Interviewer: The target is a dodecin domain-containing protein from the Terrabacteria group, possibly one domain of it: MPARRRPSAPGAVVRLLDAAGSSPEGWEAAVIDAVRSSRKDVRAPIGVEISRQWADLDAGRVAMYRVAVRIAYRQELKAPSRRSS

The starting binder is a nanobody: QVQLVESGGGLVQAGGSLRLSCAASGSITNVISMGWYRQAPGKQRELVAAITASGITYYADSVKGRFTISRDNAKNTVYLQMNSLKPGDTAVYYCNLALLRDGEFQTYWGQGTQVTVSS

Folding the sequences together gives this model.
């Protein structure tokens, strides 16, 4: 079977963005908060890695769940506009 | 270093309104939440309201529909509008700010402002 090679496409790379979030409702909600806070910089996240978790305690109870994350996303590389001359 | 200064507390009759303010100053970056807690004498401190990095708000059940948290990012200030106040809202109200700096979570507290609701 012939091997298929695709040319290097300039169309997309995977980028990482650091973000942080919080929620009193739990760890997943804190992650969602972090992702939402980055929406201006990230349109189509494909993954999240939690790099740190921390819970504020108040009188022995969790008051706030906090996360620091790295968000993976694809960034499309745009070709320059074509000019006629 | 971050410093939080609360204002707007006082004495008000039941059914009245107050607006609390909390101004943050110092080295403020990567704020991940701001909020209000309260503590009445002999009670545990409780979360009253919070606003997160994405702008989502949370409220204790006892204040939903009466209190509104808001934030002015340009002034690093959080507000708590308290309407339809009840004697059970009497407490010291504390501002809280959490941030991420150099990979570490840091949490700051104001010194508190007294709210007293008379019958």
């Amino acid at each position: 079977m012939p091997a298929r090679r695709r040319p290097s496409a300039p169309g997309a790379v995977v980028r990482l963005l650091d973000a942080a979030g919080s929620s009193p409702e739990g760890w997943e909600a804190a992650v969602i908060d972090a992702v939402r806070s980055s929406r201006k910089d990230v349109r189509a996240p494909i993954g999240v890695e939690i790099s740190r978790q921390w819970a504020d305690l108040d009188a022995g109870r969790v008051a706030m769940y906090r996360v620091a994350v790295r968000i993976a996303y694809r960034q499309e590389l745009k070709a320059p506009s074509r000019r006629s001359s | 270093q971050v410093q939080l200064v609360e204002s707007g507390g006082g004495l008000v009759q039941a059914g009245g309104s107050l607006r609390l303010s909390c101004a943050a100053s110092g080295s403020i970056t990567n704020v991940i939440s701001m909020g209000w807690y309260r503590q009445a004498p002999g009670k545990q401190r409780e979360l009253v309201a919070a606003i997160t990095a994405s702008g989502i708000t949370y409220y204790a059940d006892s204040v939903k529909g009466r209190f509104t948290i808001s934030r002015d990012n340009a002034k690093n200030t959080v507000y708590l509008q308290m309407n339809s106040l009840k004697p059970g809202d009497t407490a010291v109200y504390y501002c809280n700010l959490a941030l991420l700096r150099d990979g570490e979570f840091q949490t700051y507290w104001g010194q508190g402002t007294q709210v007293t609701v008379s019958s």

Where do they meet?

Designer: On the target's strands, a helix and nearby loops. The binder's CDR1 lies against target A20 and R66, CDR2 against S23 to E25 and helix residues D33, R36 and S37, and CDR3 against R52, W54 and R66 to A68. Framework residues reach target D58 and A59. Numbering is sequential along each chain, not by an antibody scheme. Every structure and outcome here is computed, and none is measured.

Interviewer: Might a variant with S33->H in CDR1 and L100->V in CDR3 be expected to bind more poorly?

Designer: Yes, poorer binding is expected. Histidine gives up serine's hydrogen bond to target R66, bonding to S22 and resting against M64 and R66 instead. Valine keeps leucine's contact with target A20 and adds A68. The lost bond may matter, but neither change is isolated.

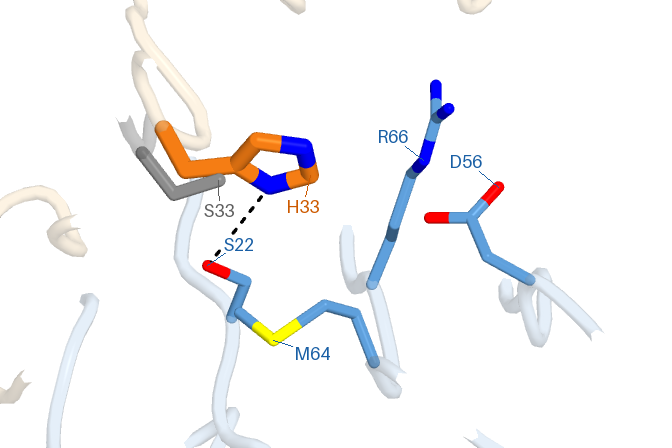
S33->H near target S22, M64 and R66, with the old side chain gray, the new one orange and target residues blue. These views use one predicted model apiece and draw its polar contacts as dashes; the discussion ignores those that don't recur across predictions.

Interviewer: Is I32->E in CDR1 with G103->Y in CDR3 an improvement or a regression?

Designer: Neither; it is predicted to perform on par, so the starting design stays. Glutamate keeps isoleucine's contact with target A20 but loses R66. Position 103 still bonds to target R52 through its backbone, which needs no particular side chain.

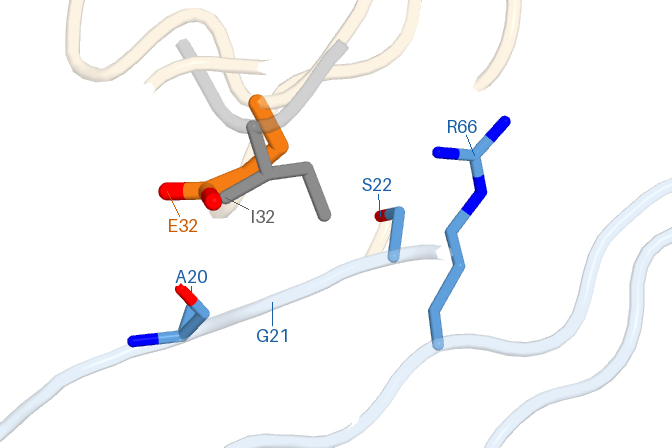
I32->E near target A20, S22 and R66.

Interviewer: Does I32->V with T107->N in CDR3 do anything to binding?

Designer: Yes, it strengthens predicted binding, and both changes carry forward. Valine covers target A20 and R66 as isoleucine does. Threonine only grazes target D56 and R66, whereas asparagine's amide hydrogen-bonds to D56. That bond is a plausible cause, though the changes come together.

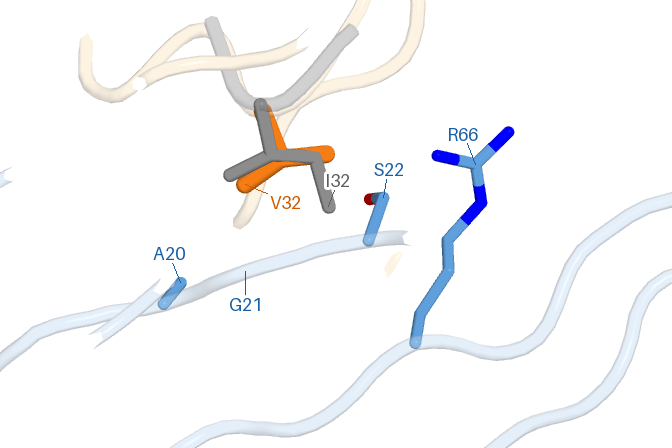
I32->V near target A20, S22 and R66.

Interviewer: Would you expect S33->W to bind more poorly than the best design so far?

Designer: Yes, far more poorly. Serine hydrogen-bonds to target R66, but with tryptophan no reliable bound arrangement emerges. The large ring system probably cannot fit there.

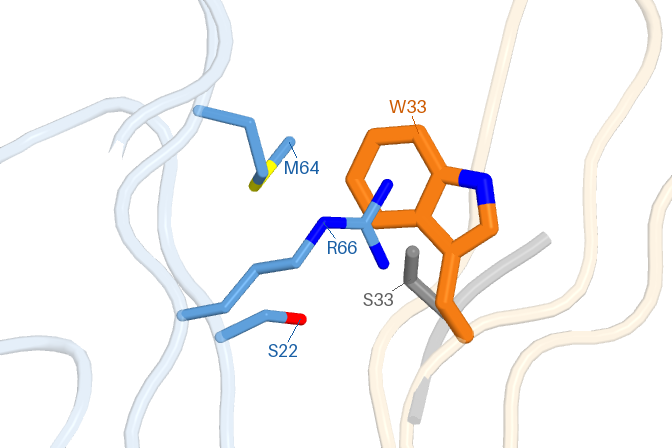
S33->W near target S22, M64 and R66.

Interviewer: Is S54->R, in CDR2, a step forward or back?

Designer: A large step back in predicted binding. Serine bonds to target D33 through both backbone and side chain, while nestling against R36 and S37. With arginine the complex cannot be modelled confidently. I suspect it is too long, and its charge may repel target R36.

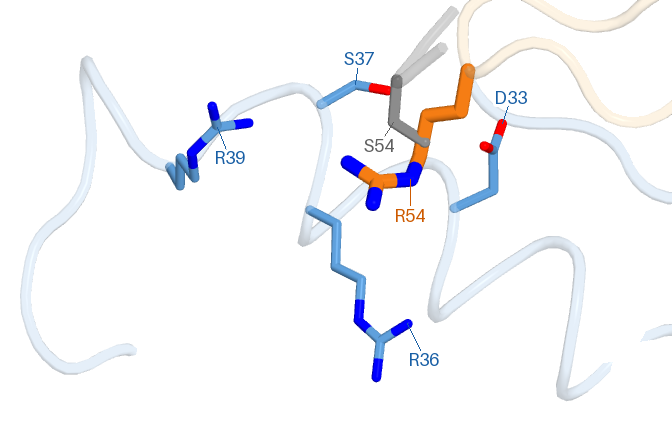
S54->R near target D33, R36 and S37.

Interviewer: Does V32->D affect binding?

Designer: Yes, it is predicted to weaken it. Aspartate trades valine's packing on target A20 and R66 for hydrogen bonds to S22 and the G21 backbone, plus a salt bridge to R66. But it also sits near the target's negative D33. Repulsion, and the cost of stripping water from a charge, may outweigh the new bonds.

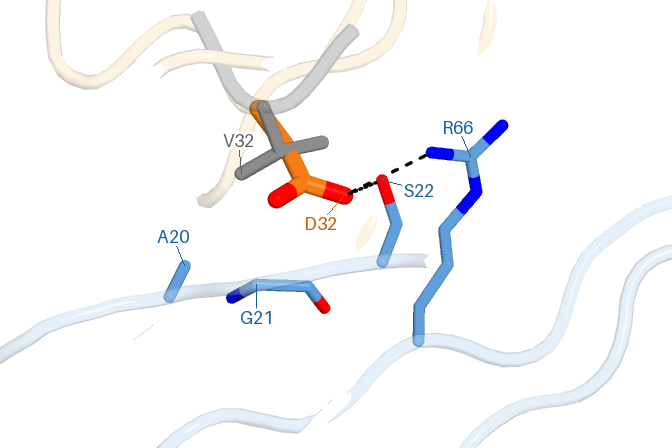
V32->D near target G21, S22 and R66.

Interviewer: Might I56->K, in CDR2, bind more poorly?

Designer: No; it should bind better, and it becomes the best design so far. Isoleucine's packing on target R36 is replaced by a positive charge near that same arginine, which is normally unfavorable. Binder T52 gains a contact with target S22, but the contacts do not really explain the result.

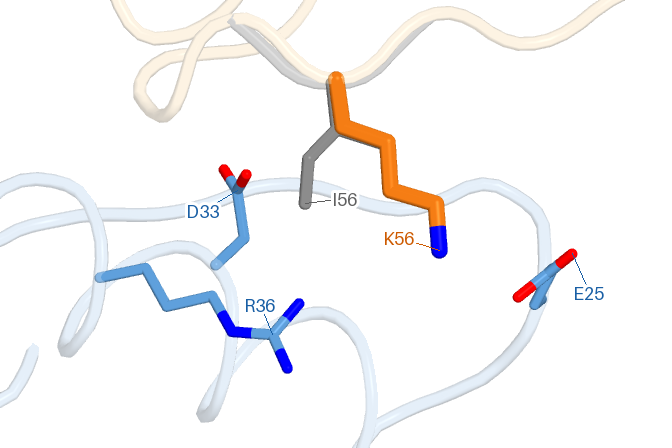
I56->K near target E25, D33 and R36.

Interviewer: Is V32->E with Y58->E in CDR2 an improvement or a regression?

Designer: A large predicted regression, with no dependable docking. Before the change, valine touches target A20 and R66, with a backbone bond to S22. Tyrosine hydrogen-bonds to target S23 and lies against P24 and E25. Glutamate at 32 appears tolerated in the earlier pair, so I suspect position 58, where the ring disappears and a negative charge could face target E25.

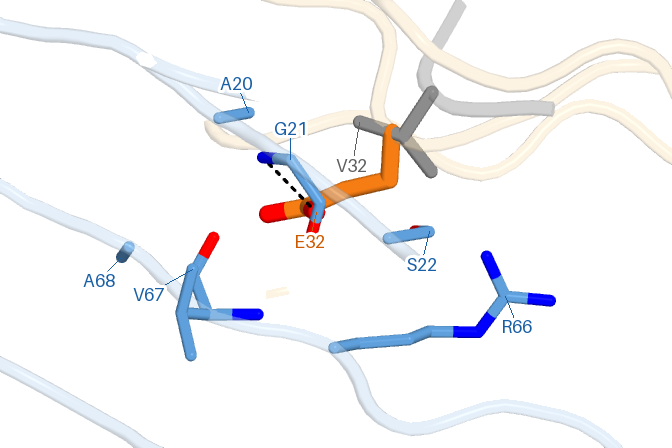
V32->E near target A20, S22 and R66.

Interviewer: Does Y58->L alone do anything?

Designer: Yes, it sharply weakens predicted binding, leaving no trustworthy model of the complex. Leucine is hydrophobic, but has neither a hydroxyl for target S23 nor a flat ring to lay against P24. Hydrophobicity alone seems insufficient.

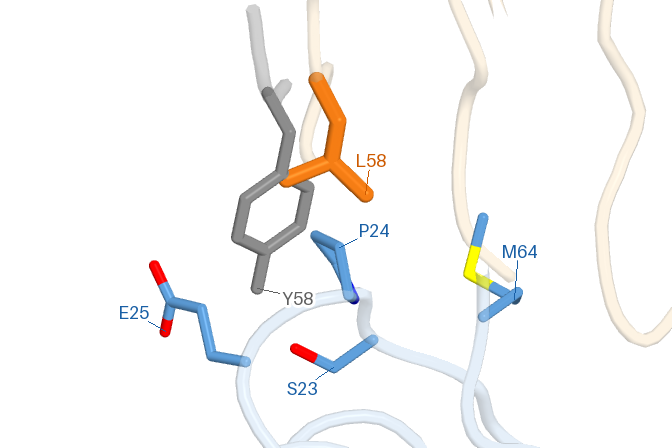
Y58->L near target S23, P24 and E25.

Interviewer: Should we expect poorer binding from S33->T?

Designer: Yes, poorer binding is expected. Threonine keeps the bond to target R66, but binder V32 and T52 lose their contacts with target S22, and binder A53 loses a backbone bond to target D33. One extra methyl group may be enough to nudge both loops.

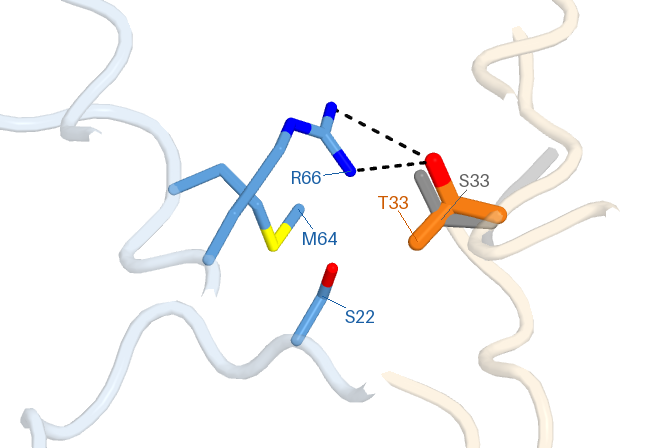
S33->T near target S22, M64 and R66.

Interviewer: Is Y58->Q with E104->A in CDR3 better or worse than the best design so far?

Designer: Far worse in the prediction, with no convincing bound arrangement. Binder E104 only brushes target R52, so losing tyrosine's hold on target S23, P24 and E25 is the likelier cause. Glutamine can hydrogen-bond but offers no ring.

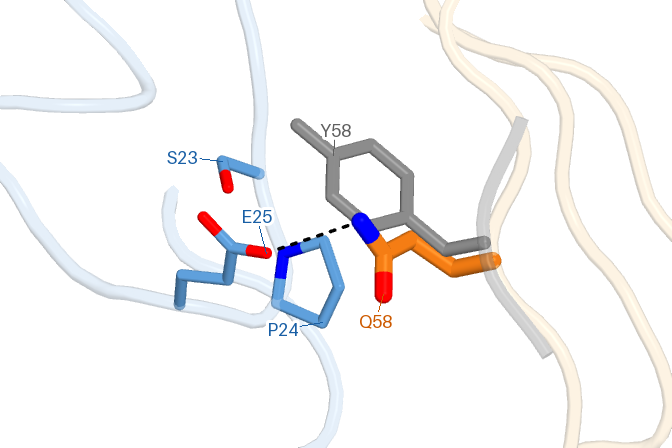
Y58->Q near target S23, P24 and E25.

Interviewer: Does S54->T with Y58->R alter binding?

Designer: Yes, it greatly weakens predicted binding. Threonine keeps serine's contacts with the target helix. Arginine still touches target P24 but leaves S23 and E25, bonding to the A63 backbone near the like-charged R61. New salt bridges form elsewhere, while binder S33 loses its bond to target R66. Losing tyrosine again looks responsible, though threonine is not cleared.

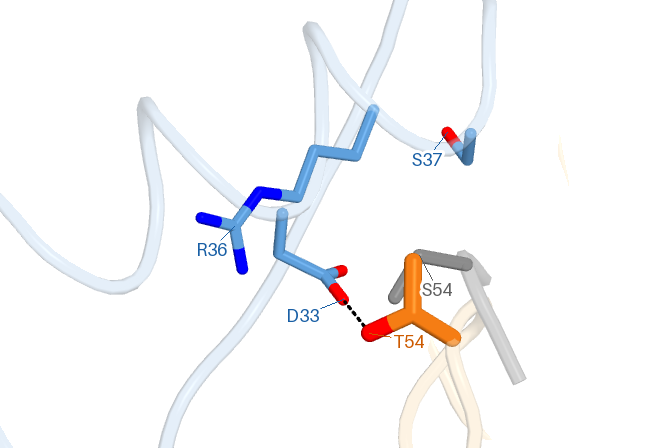
S54->T near target D33, R36 and S37.

Interviewer: Might S54->N bind more poorly?

Designer: Yes, that is the prediction. Asparagine still rests against target D33, R36 and S37, but both hydrogen bonds to D33 vanish, as does the one from binder A53. A small hydroxyl side chain apparently lets the loop sit close enough to make them.

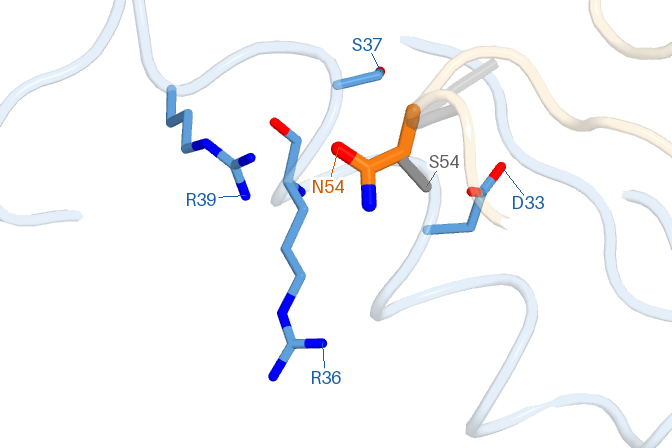
S54->N near target D33, R36 and S37.

Interviewer: Is T52->V, in CDR2, an improvement or a regression?

Designer: A predicted improvement, and it carries forward. Threonine touches target S22 and hydrogen-bonds to D33; valine, nearly the same shape, packs against both. Binder A53 and S54 still bond to target D33, so the hydroxyl may be dispensable, and a methyl group may be easier to bury.

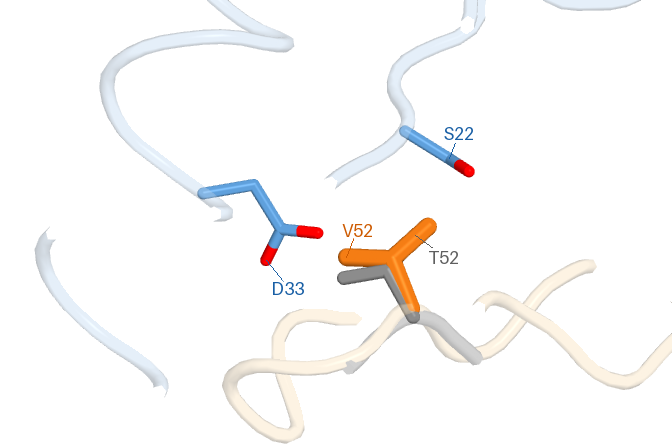
T52->V near target S22 and D33.

Interviewer: Does F105->I, in CDR3, do anything to binding?

Designer: Yes, it weakens predicted binding considerably. Phenylalanine spans target R52, W54, R66, V67 and A68, while isoleucine reaches only R66 and V67. Binder V32 also loses its contacts with target S22 and R66. A broad ring probably suits this patch, since arginine and tryptophan both offer flat surfaces.

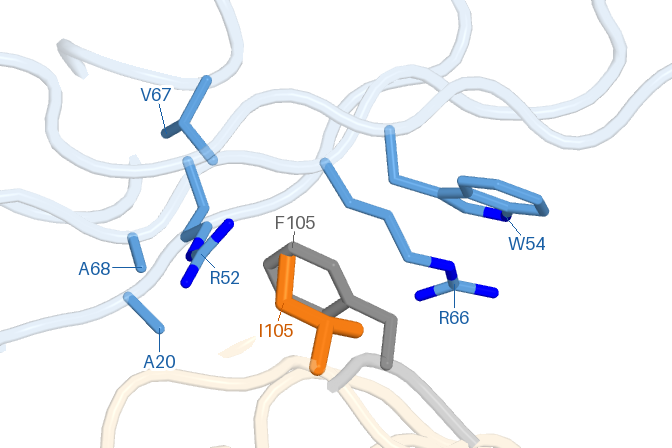
F105->I near target R52, W54, R66 and V67.

Interviewer: Would F105->Y be expected to bind more poorly?

Designer: Yes, much more poorly. Tyrosine keeps target W54 and R66 but loses R52, V67 and A68. A ring alone is not enough, then; the added hydroxyl probably prevents it from seating as phenylalanine does.

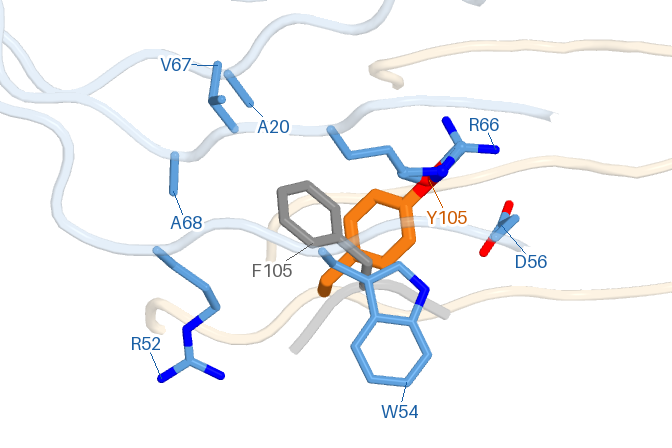
F105->Y near target R52, W54, R66 and A68.

Interviewer: Is A50->S in CDR2 with F105->L a gain or a loss?

Designer: A large predicted loss. Position 50 only skims target M64 with either side chain. Leucine keeps target R66, V67 and A68 but misses R52 and W54. That resembles the isoleucine result and points to position 105, although the pair is not separated.

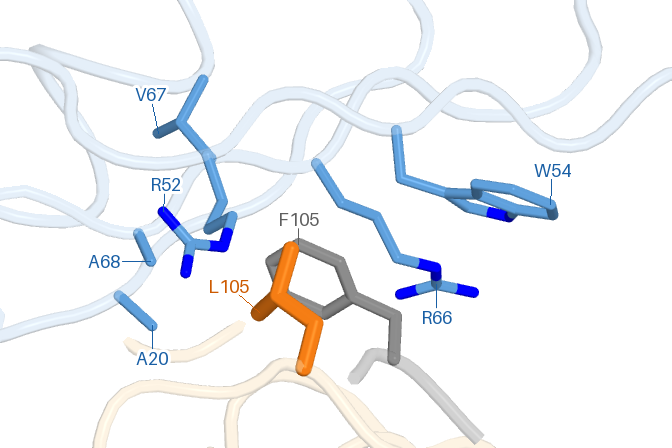
F105->L near target R52, W54, R66 and A68.

Interviewer: Does T57->P in CDR2 with D102->G in CDR3 do anything?

Designer: Not really, it is predicted to be neutral, and neither change is kept. Neither position makes a lasting contact with the target, before or after.

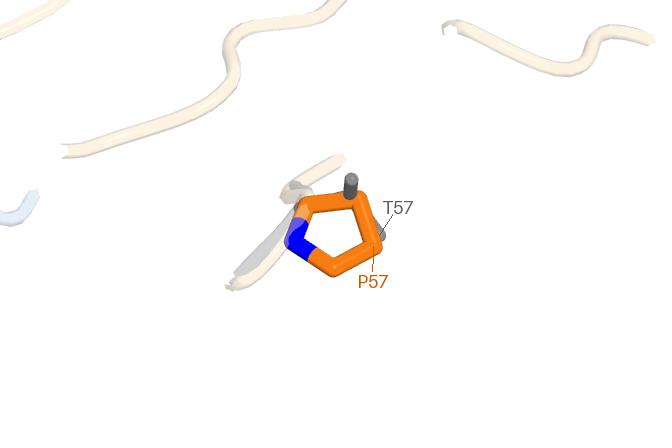
T57->P, with no target residue close enough to be drawn.

Interviewer: Which design comes out best overall?

Designer: The one carrying I32->V, T52->V, I56->K and T107->N. It has a confidently modelled interface and is predicted to bind far better than the starting design. Its sequence is: QVQLVESGGGLVQAGGSLRLSCAASGSITNVVSMGWYRQAPGKQRELVAAIVASGKTYYADSVKGRFTISRDNAKNTVYLQMNSLKPGDTAVYYCNLALLRDGEFQNYWGQGTQVTVSS

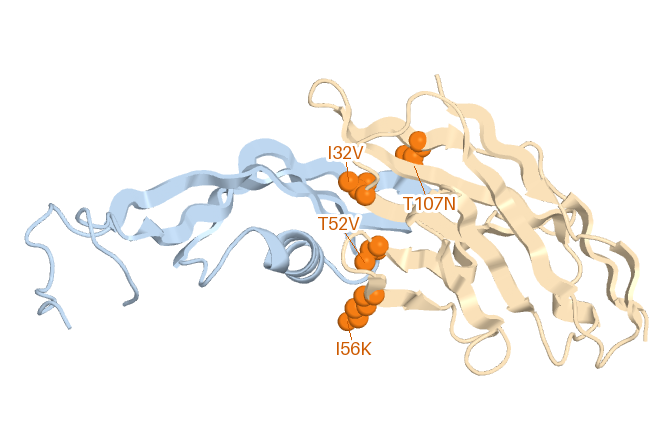
The whole final complex, with the target pale blue, the binder pale orange and side chains that differ from the start as orange spheres.

Interviewer: So what does this target want from a binder?

Designer: The predictions favor two aromatic anchors: tyrosine at binder position 58, against target S23 to E25, and phenylalanine at 105, across target R52, W54 and R66 to A68. They favor small serines at 33 and 54, bonding to target R66 and D33 respectively, and compact valines at 32 and 52 beside target S22. Asparagine at 107 supplies a bond to target D56, and lysine at 56 is favored for reasons that remain unclear. Binder R45 keeps its salt bridge to target D58, though no variant tests it.

They argue against replacing either aromatic anchor, enlarging either serine, or putting aspartate at 32. On this surface, a close fit seems to count for more than extra hydrogen bonds or salt bridges.